The target is primosomal replication protein N from a Betaproteobacteria bacterium: MGPESNSVSLQAVLLSMQSLRYTPGGVAMIDAVLSHRSTQREGGHPRQVELDMSARFADRAAEQLSRTPLGSVLRVQGFLAPRRRGSKSVLLHVTEFQQDPTPASLSGSV

The starting binder is a nanobody, numbered sequentially along its chain: QVQLVESGGGLVQPGRSLRLSCAASGYDFSFKTMAWYRQAPGKQRELVASILSSGTPGYADSVKGRFTISRDNGKNTVYLQMNSLKPEDTAVYYCNVVGTDYWGQGTQVTVSS

Predicted structure:
Amino acid sequence: MGPESNSVSLQAVLLSMQSLRYTPGGVAMIDAVLSHRSTQREGGHPRQVELDMSARFADRAAEQLSRTPLGSVLRVQGFLAPRRRGSKSVLLHVTEFQQDPTPASLSGSV
Amino acid sequence: QVQLVESGGGLVQPGRSLRLSCAASGYDFSFKTMAWYRQAPGKQRELVASILSSGTPGYADSVKGRFTISRDNGKNTVYLQMNSLKPEDTAVYYCNVVGTDYWGQGTQVTVSS
């Protein structure tokens, strides 16, 4: 009996996205790039974490993303999978997300 | 202290070009994701171009094919080449270290007859 959980939560800036497309089976798809920056604790010490993540949004999440402005802060939920069978490169498959409120530094007229 | 200084803005006629620069000091941006945002009067600030540390660019649909973002890590500088400018591009342009509060003061771009 092997491990079954594969769950990722990430808060990130939506940097870019490709055009909305559909599979032959009618499933909506968007590939996007997310940018994450945080300070985490590791062994009781702060560690700055910065990463850019390739992500794939499917179905309802893709349609929702197509209406989401670039630069938005998203909280995403999903799972990791190889970009293709046998690949060591991984892709974050986003199953759902919420858009965070715009930070004050981005939302003001100033 | 981290400082970002944008330059290269101005008043130009539609169809012309401008090149914006964002010079950074007090921080090495070689391994950071950088972006250009713009804010027009009465609108929220919007991301128009991003560039990963690898040099991979991303663009908003409204500027694809007309704007090119690039970086010169040796000069700690990010550029935005803006071609075929339209009145809709009129805004203050800001550079930003993505995911941080590090912003420049902005440079005004006005595209008008």

All structures and binding outcomes here are computed predictions, not measurements.

Problem: Binder L52 in CDR2 rests against target V33 and D52, and D101 in CDR3 hydrogen-bonds to target S105. What is the effect of L52N/D101F?

Solution: Negative, and strongly so in the prediction. The mutant cannot be placed reliably. Losing a hydrophobic contact or a hydrogen bond could each be responsible.

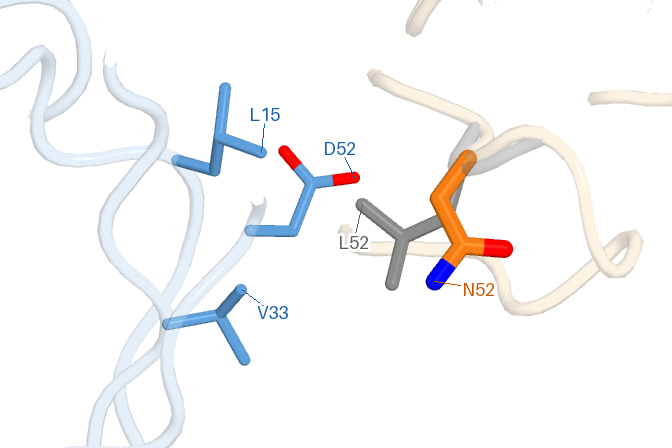
L52N laid onto the parent pose near target L15, V33 and D52, with the old side chain gray, the new orange and target residues blue. Dashes in these pictures mark polar contacts in a single prediction; some don't hold up in repeat predictions, and the text doesn't count them.

Problem: Binder S50 in CDR2 lies against target L15, and G99 in CDR3 grazes target R37. Is S50R/G99D a good or bad idea?

Solution: A bad idea; predicted binding drops sharply and no dependable pose emerges. A long, charged arginine may fit poorly beside the target's leucine.

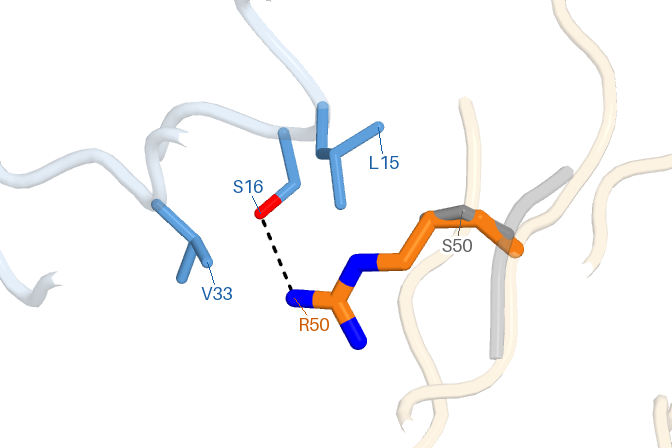
S50R with target L15, S16 and V33.

Problem: With binder L52 against target V33 and D52, and G99 just reaching target R37, how does L52I/G99N compare with the parent sequence?

Solution: It probably outperforms it, and becomes the new parent. I52 keeps only the target D52 contact, while N99 hydrogen-bonds to the side chain and backbone of target S35 and leans on R37. Those bonds plausibly explain the gain, though neither mutation is tested alone.

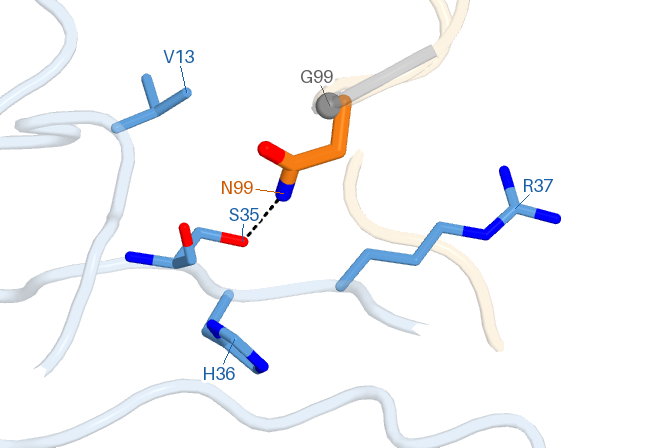
G99N with target V13, S35, H36 and R37.

Problem: Binder S50 touches target L15, V98 in CDR3 covers target V13 and L15, and N99 bonds to target S35. Does S50Y/V98L/N99Y make a better binder?

Solution: No, a far worse one is predicted, with no trustworthy pose. Three larger side chains may crowd the target's strands.

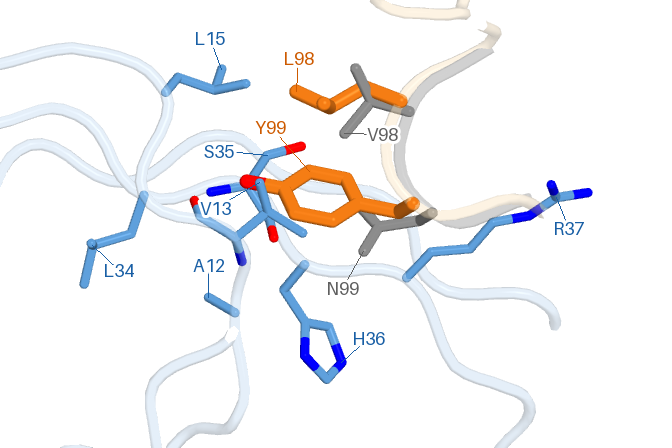
V98L/N99Y laid onto the parent pose near target V13, L15, S35 and R37.

Problem: Binder S50 meets target L15, and G58 in CDR2 brushes target S16. What is the effect of S50I/G58R?

Solution: Strongly negative, by prediction, and the binder's placement becomes uncertain. Both mutations add bulk where small residues face the target, so space may be short.

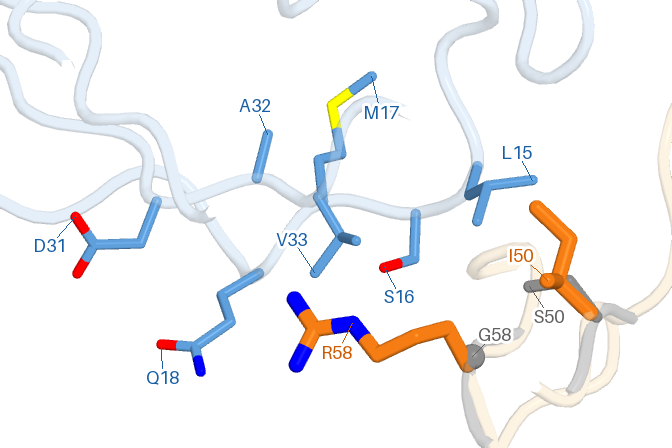
S50I/G58R laid onto the parent pose near target L15, S16 and V33.

Problem: Binder V98 sits on target V13 and L15, and N99 engages target S35 and R37. Is V98M/N99T a good or bad idea?

Solution: A bad idea; computed binding falls steeply, leaving no credible pose. Methionine may be too long for valine's place, or threonine too short to reach target S35.

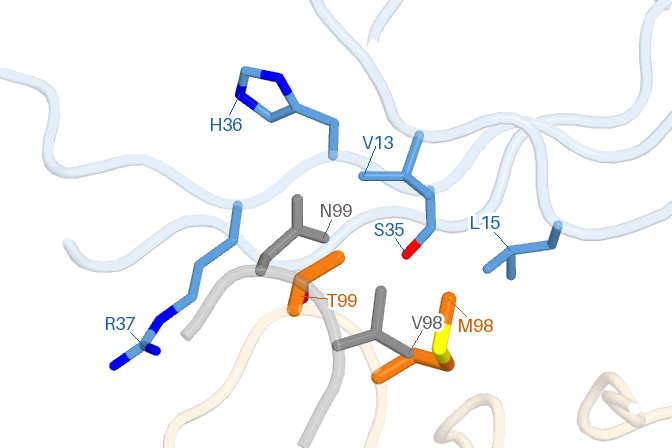
V98M/N99T with target V13, L15, S35 and R37.

Problem: Binder K32 in CDR1 forms a salt bridge with target E50, close to the like charge of target R37. Binder I52 contacts target D52, which S53 skims. How does K32R/I52R/S53G compare with the parent sequence?

Solution: It probably underperforms it. R32 keeps lysine's contacts, R52 touches target L15 and forms a salt bridge with target D52, and G53 makes no lasting contact. The contacts do not explain the decline; an added salt bridge guarantees nothing.

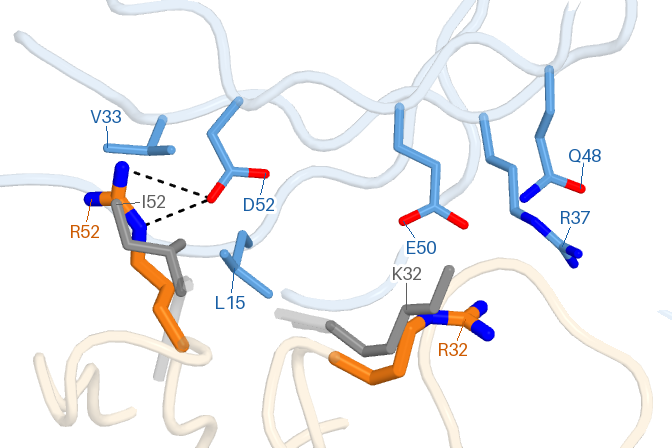
K32R/I52R with target L15, R37, E50 and D52.

Problem: Binder N99 bonds to target S35, and T100 lightly touches target R37. Does N99P/T100S improve the binder?

Solution: No, it is predicted to worsen it. P99 contacts target V13 and R37, with a backbone hydrogen bond to R37, while S100 loses touch. Binder D101 gains a salt bridge to target R37, and Q39 a bond to target G108, but these apparently cannot replace the bonds to S35.

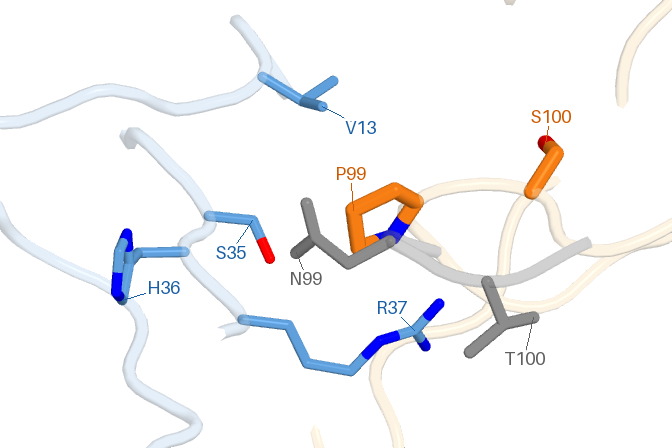
N99P/T100S with target V13, S35, H36 and R37.

Problem: Binder I52 touches target D52, V98 spans target V13 and L15, and N99 bonds to target S35. What is the effect of I52L/V98I/N99L?

Solution: Negative, in the prediction. L52 regains target V33, I98 loses target V13, and L99 nestles against target V13, S35, H36 and R37. Leucine's side chain cannot hydrogen-bond, so broader packing may be a poor trade here.

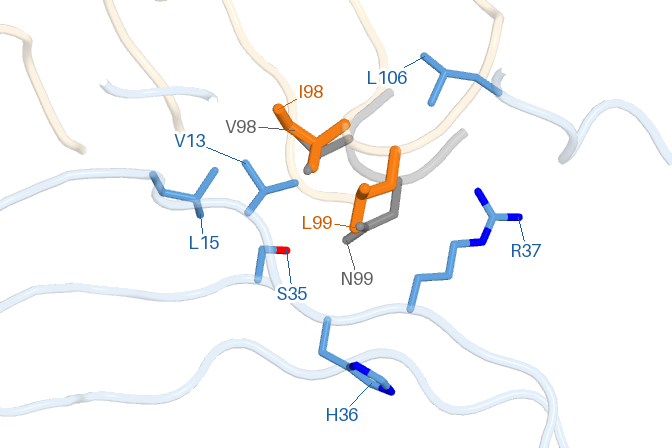
V98I/N99L with target V13, L15, S35 and R37.

Problem: Binder Y59 in CDR2 grazes target S16 and L70, and D101 now has no steady partner. Is Y59F/D101L a good or bad idea?

Solution: Neither, really. Predicted binding holds steady, and the parent sequence stays. F59 only brushes target L70 and L101 rests on target S105, contacts that seem peripheral.

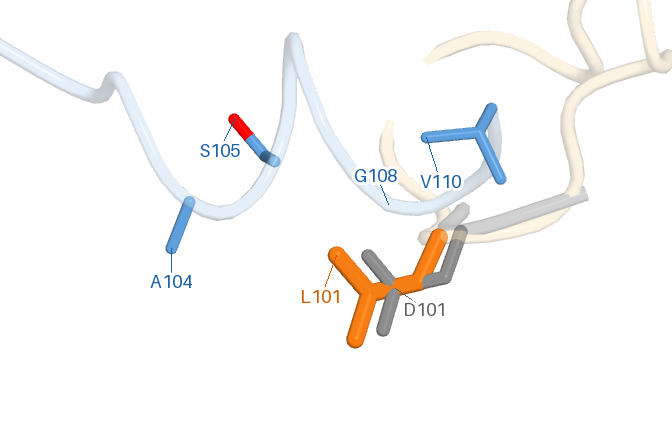
D101L with target A104, S105, G108 and V110.

Problem: Binder F31 in CDR1 skims target E50, and D101 is unengaged. How does F31V/D101T compare with the parent sequence?

Solution: It probably matches it, and is not kept. V31 still skims target E50, T101 meets target S105, and binder S50 gains a bond to target L15's backbone. Neither mutated position seems to bear much load.

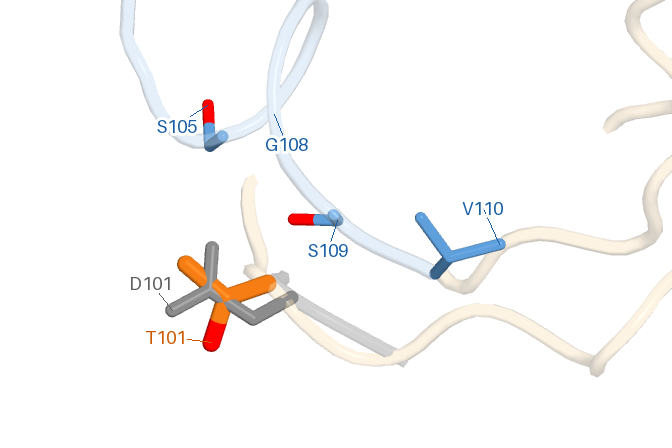
D101T with target S105, G108, S109 and V110.

Problem: Binder T33 in CDR1 lies on target L15 and hydrogen-bonds to target D52, while Y102 in CDR3 makes no steady contact. Does T33D/Y102W make a better binder?

Solution: Yes, according to the prediction, and it becomes the parent sequence. D33 keeps target L15 and bonds to target S35, despite the like charge of target D52 nearby. Binder S50 gains a bond to target L15's backbone, and N99 a backbone bond to target R37. This richer network may be the reason, though W102, still out of contact, could help indirectly.

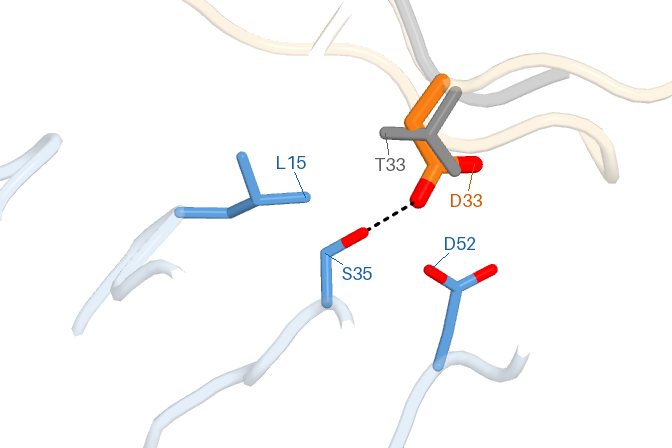
T33D with target L15, S35 and D52.

Problem: Binder K32 pairs with target E50, and V98 covers target V13 and L15. What is the effect of K32W/V98I?

Solution: Strongly negative, as modelled. The binder shifts, W32 and F31 settle against target R37, and binder positions 33, 50 and 98 all stop packing against target L15. Losing that patch and the salt bridge likely outweighs the new aromatic contacts.

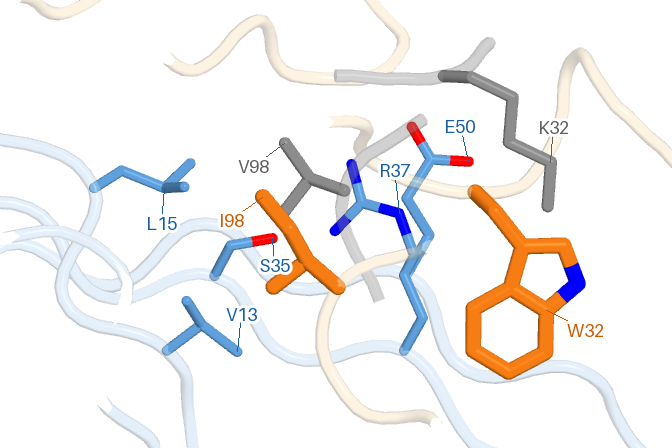
K32W/V98I with target V13, L15, R37 and E50.

Problem: Binder G58 brushes target S16, and D101 just reaches target S107 and G108. Is G58R/D101E a good or bad idea?

Solution: A bad idea; expected binding drops sharply, with no reliable pose. Both mutants carrying G58R fare this way, while position 101 tolerates some changes, so suspicion falls on the arginine.

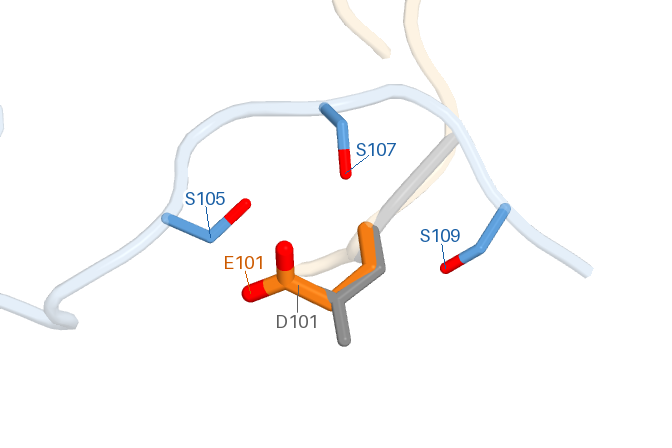
D101E laid onto the parent pose near target S105, S107 and S109.

Problem: Binder D33 engages target L15 and S35, V98 covers target V13 and L15, and D101 grazes target S107 and G108. How does D33I/V98A/D101I compare with the parent sequence?

Solution: It probably underperforms it by far, and its placement is uncertain. Isoleucine cannot supply aspartate's hydrogen bond, and alanine may leave a hydrophobic gap.

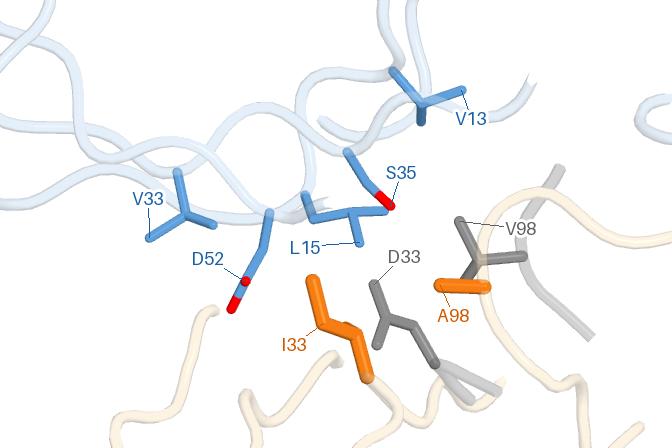
D33I/V98A with target V13, L15, S35 and D52.

Problem: Binder D33 and N99 both hydrogen-bond to target S35, and they also touch target L15 and R37, respectively. Does D33K/N99H improve the binder?

Solution: No, it is predicted to be much worse, without a convincing pose. Lysine might seem suited to nearby target D52, but its length may disrupt the fit around S35. Histidine's share is unclear.

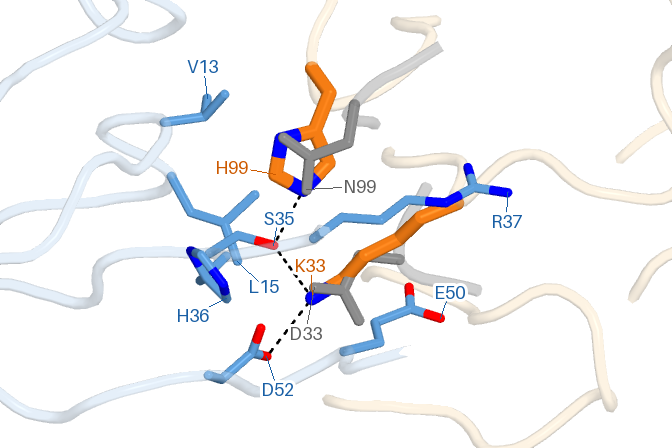
D33K/N99H with target L15, S35, R37 and D52.

Problem: Binder N99 bonds to target S35 and R37, while W102 has no steady contact. What is the effect of N99F/W102Y?

Solution: Strongly negative, in the prediction. The pose moves, F99 lands on target Q11, A12, V13 and V73, and Y102 stays unengaged. Binder V98 loses target V13. Without hydrogen bonds from side chain 99, CDR3 seems to lose its anchor.

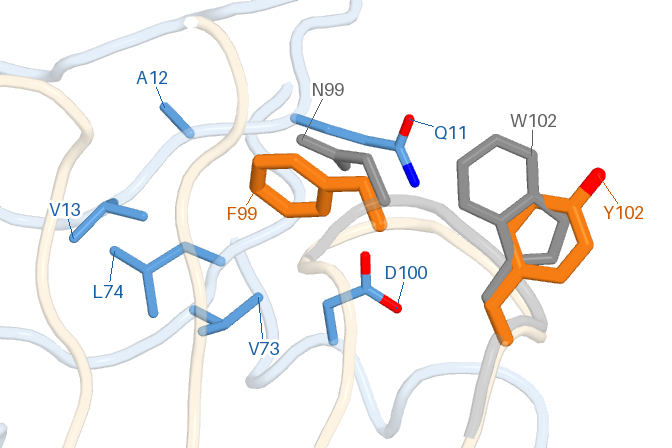
N99F/W102Y, with the old binder laid onto the new pose, near target Q11, A12, V13 and V73.

Problem: Binder S50 touches target L15 and bonds to its backbone, S53 skims target D52, and N99 bonds to target S35 and R37. Is S50T/S53K/N99H a good or bad idea?

Solution: A good idea; predicted affinity rises, and the mutant is kept. T50 preserves serine's contacts, and K53 forms a salt bridge with target D52. H99 bonds to target S35, touches R37 and E50, and pairs backbones with target L106. The pose shifts, bringing binder I52 onto target L15 and V33 and P57 into a bond with target S16, while V98 leaves target V13. The gain may be shared, but H99's fit here points to D33K as the earlier liability.

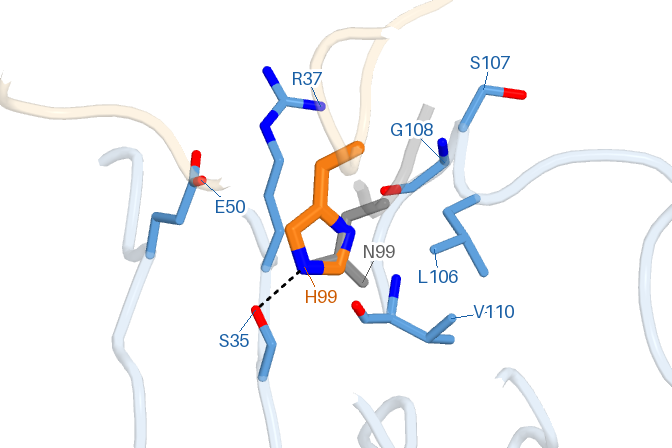
N99H with target S35, R37, E50 and L106.

This mutant is the best overall, with a confidently modelled interface and far better predicted binding than the start. It carries T33D/S50T/L52I/S53K/G99H/Y102W: QVQLVESGGGLVQPGRSLRLSCAASGYDFSFKDMAWYRQAPGKQRELVATIIKSGTPGYADSVKGRFTISRDNGKNTVYLQMNSLKPEDTAVYYCNVVHTDWWGQGTQVTVSS

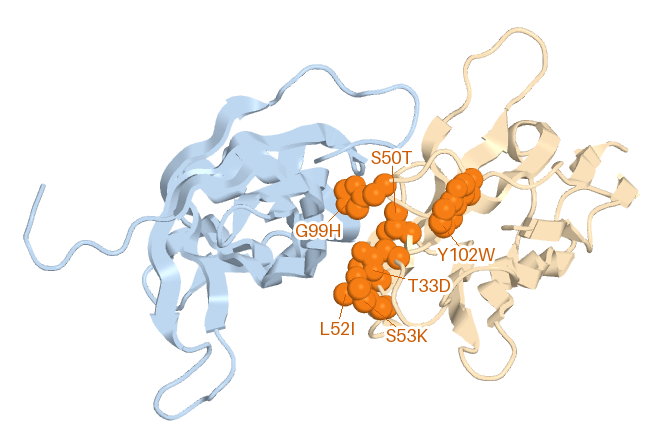
The final complex, with the target pale blue, the binder pale orange and side chains that differ from the start as orange spheres.

The predictions favor surrounding target L15 with modest side chains: aspartate at binder position 33, serine or threonine at 50, isoleucine at 52 and valine at 98. They favor hydrogen bonds to target S35 from binder D33 and from asparagine or histidine at 99, and lysines at 32 and 53 to pair with target E50 and D52. Framework Y37, L47 and W103 complete the modelled interface against target L70, S105 and L106.

They disfavor mutants with bulk at binder position 50, arginine at 58, any tested replacement of V98, or a purely hydrophobic side chain at 33 or 99. Because the mutations always come in groups, these preferences remain inferences.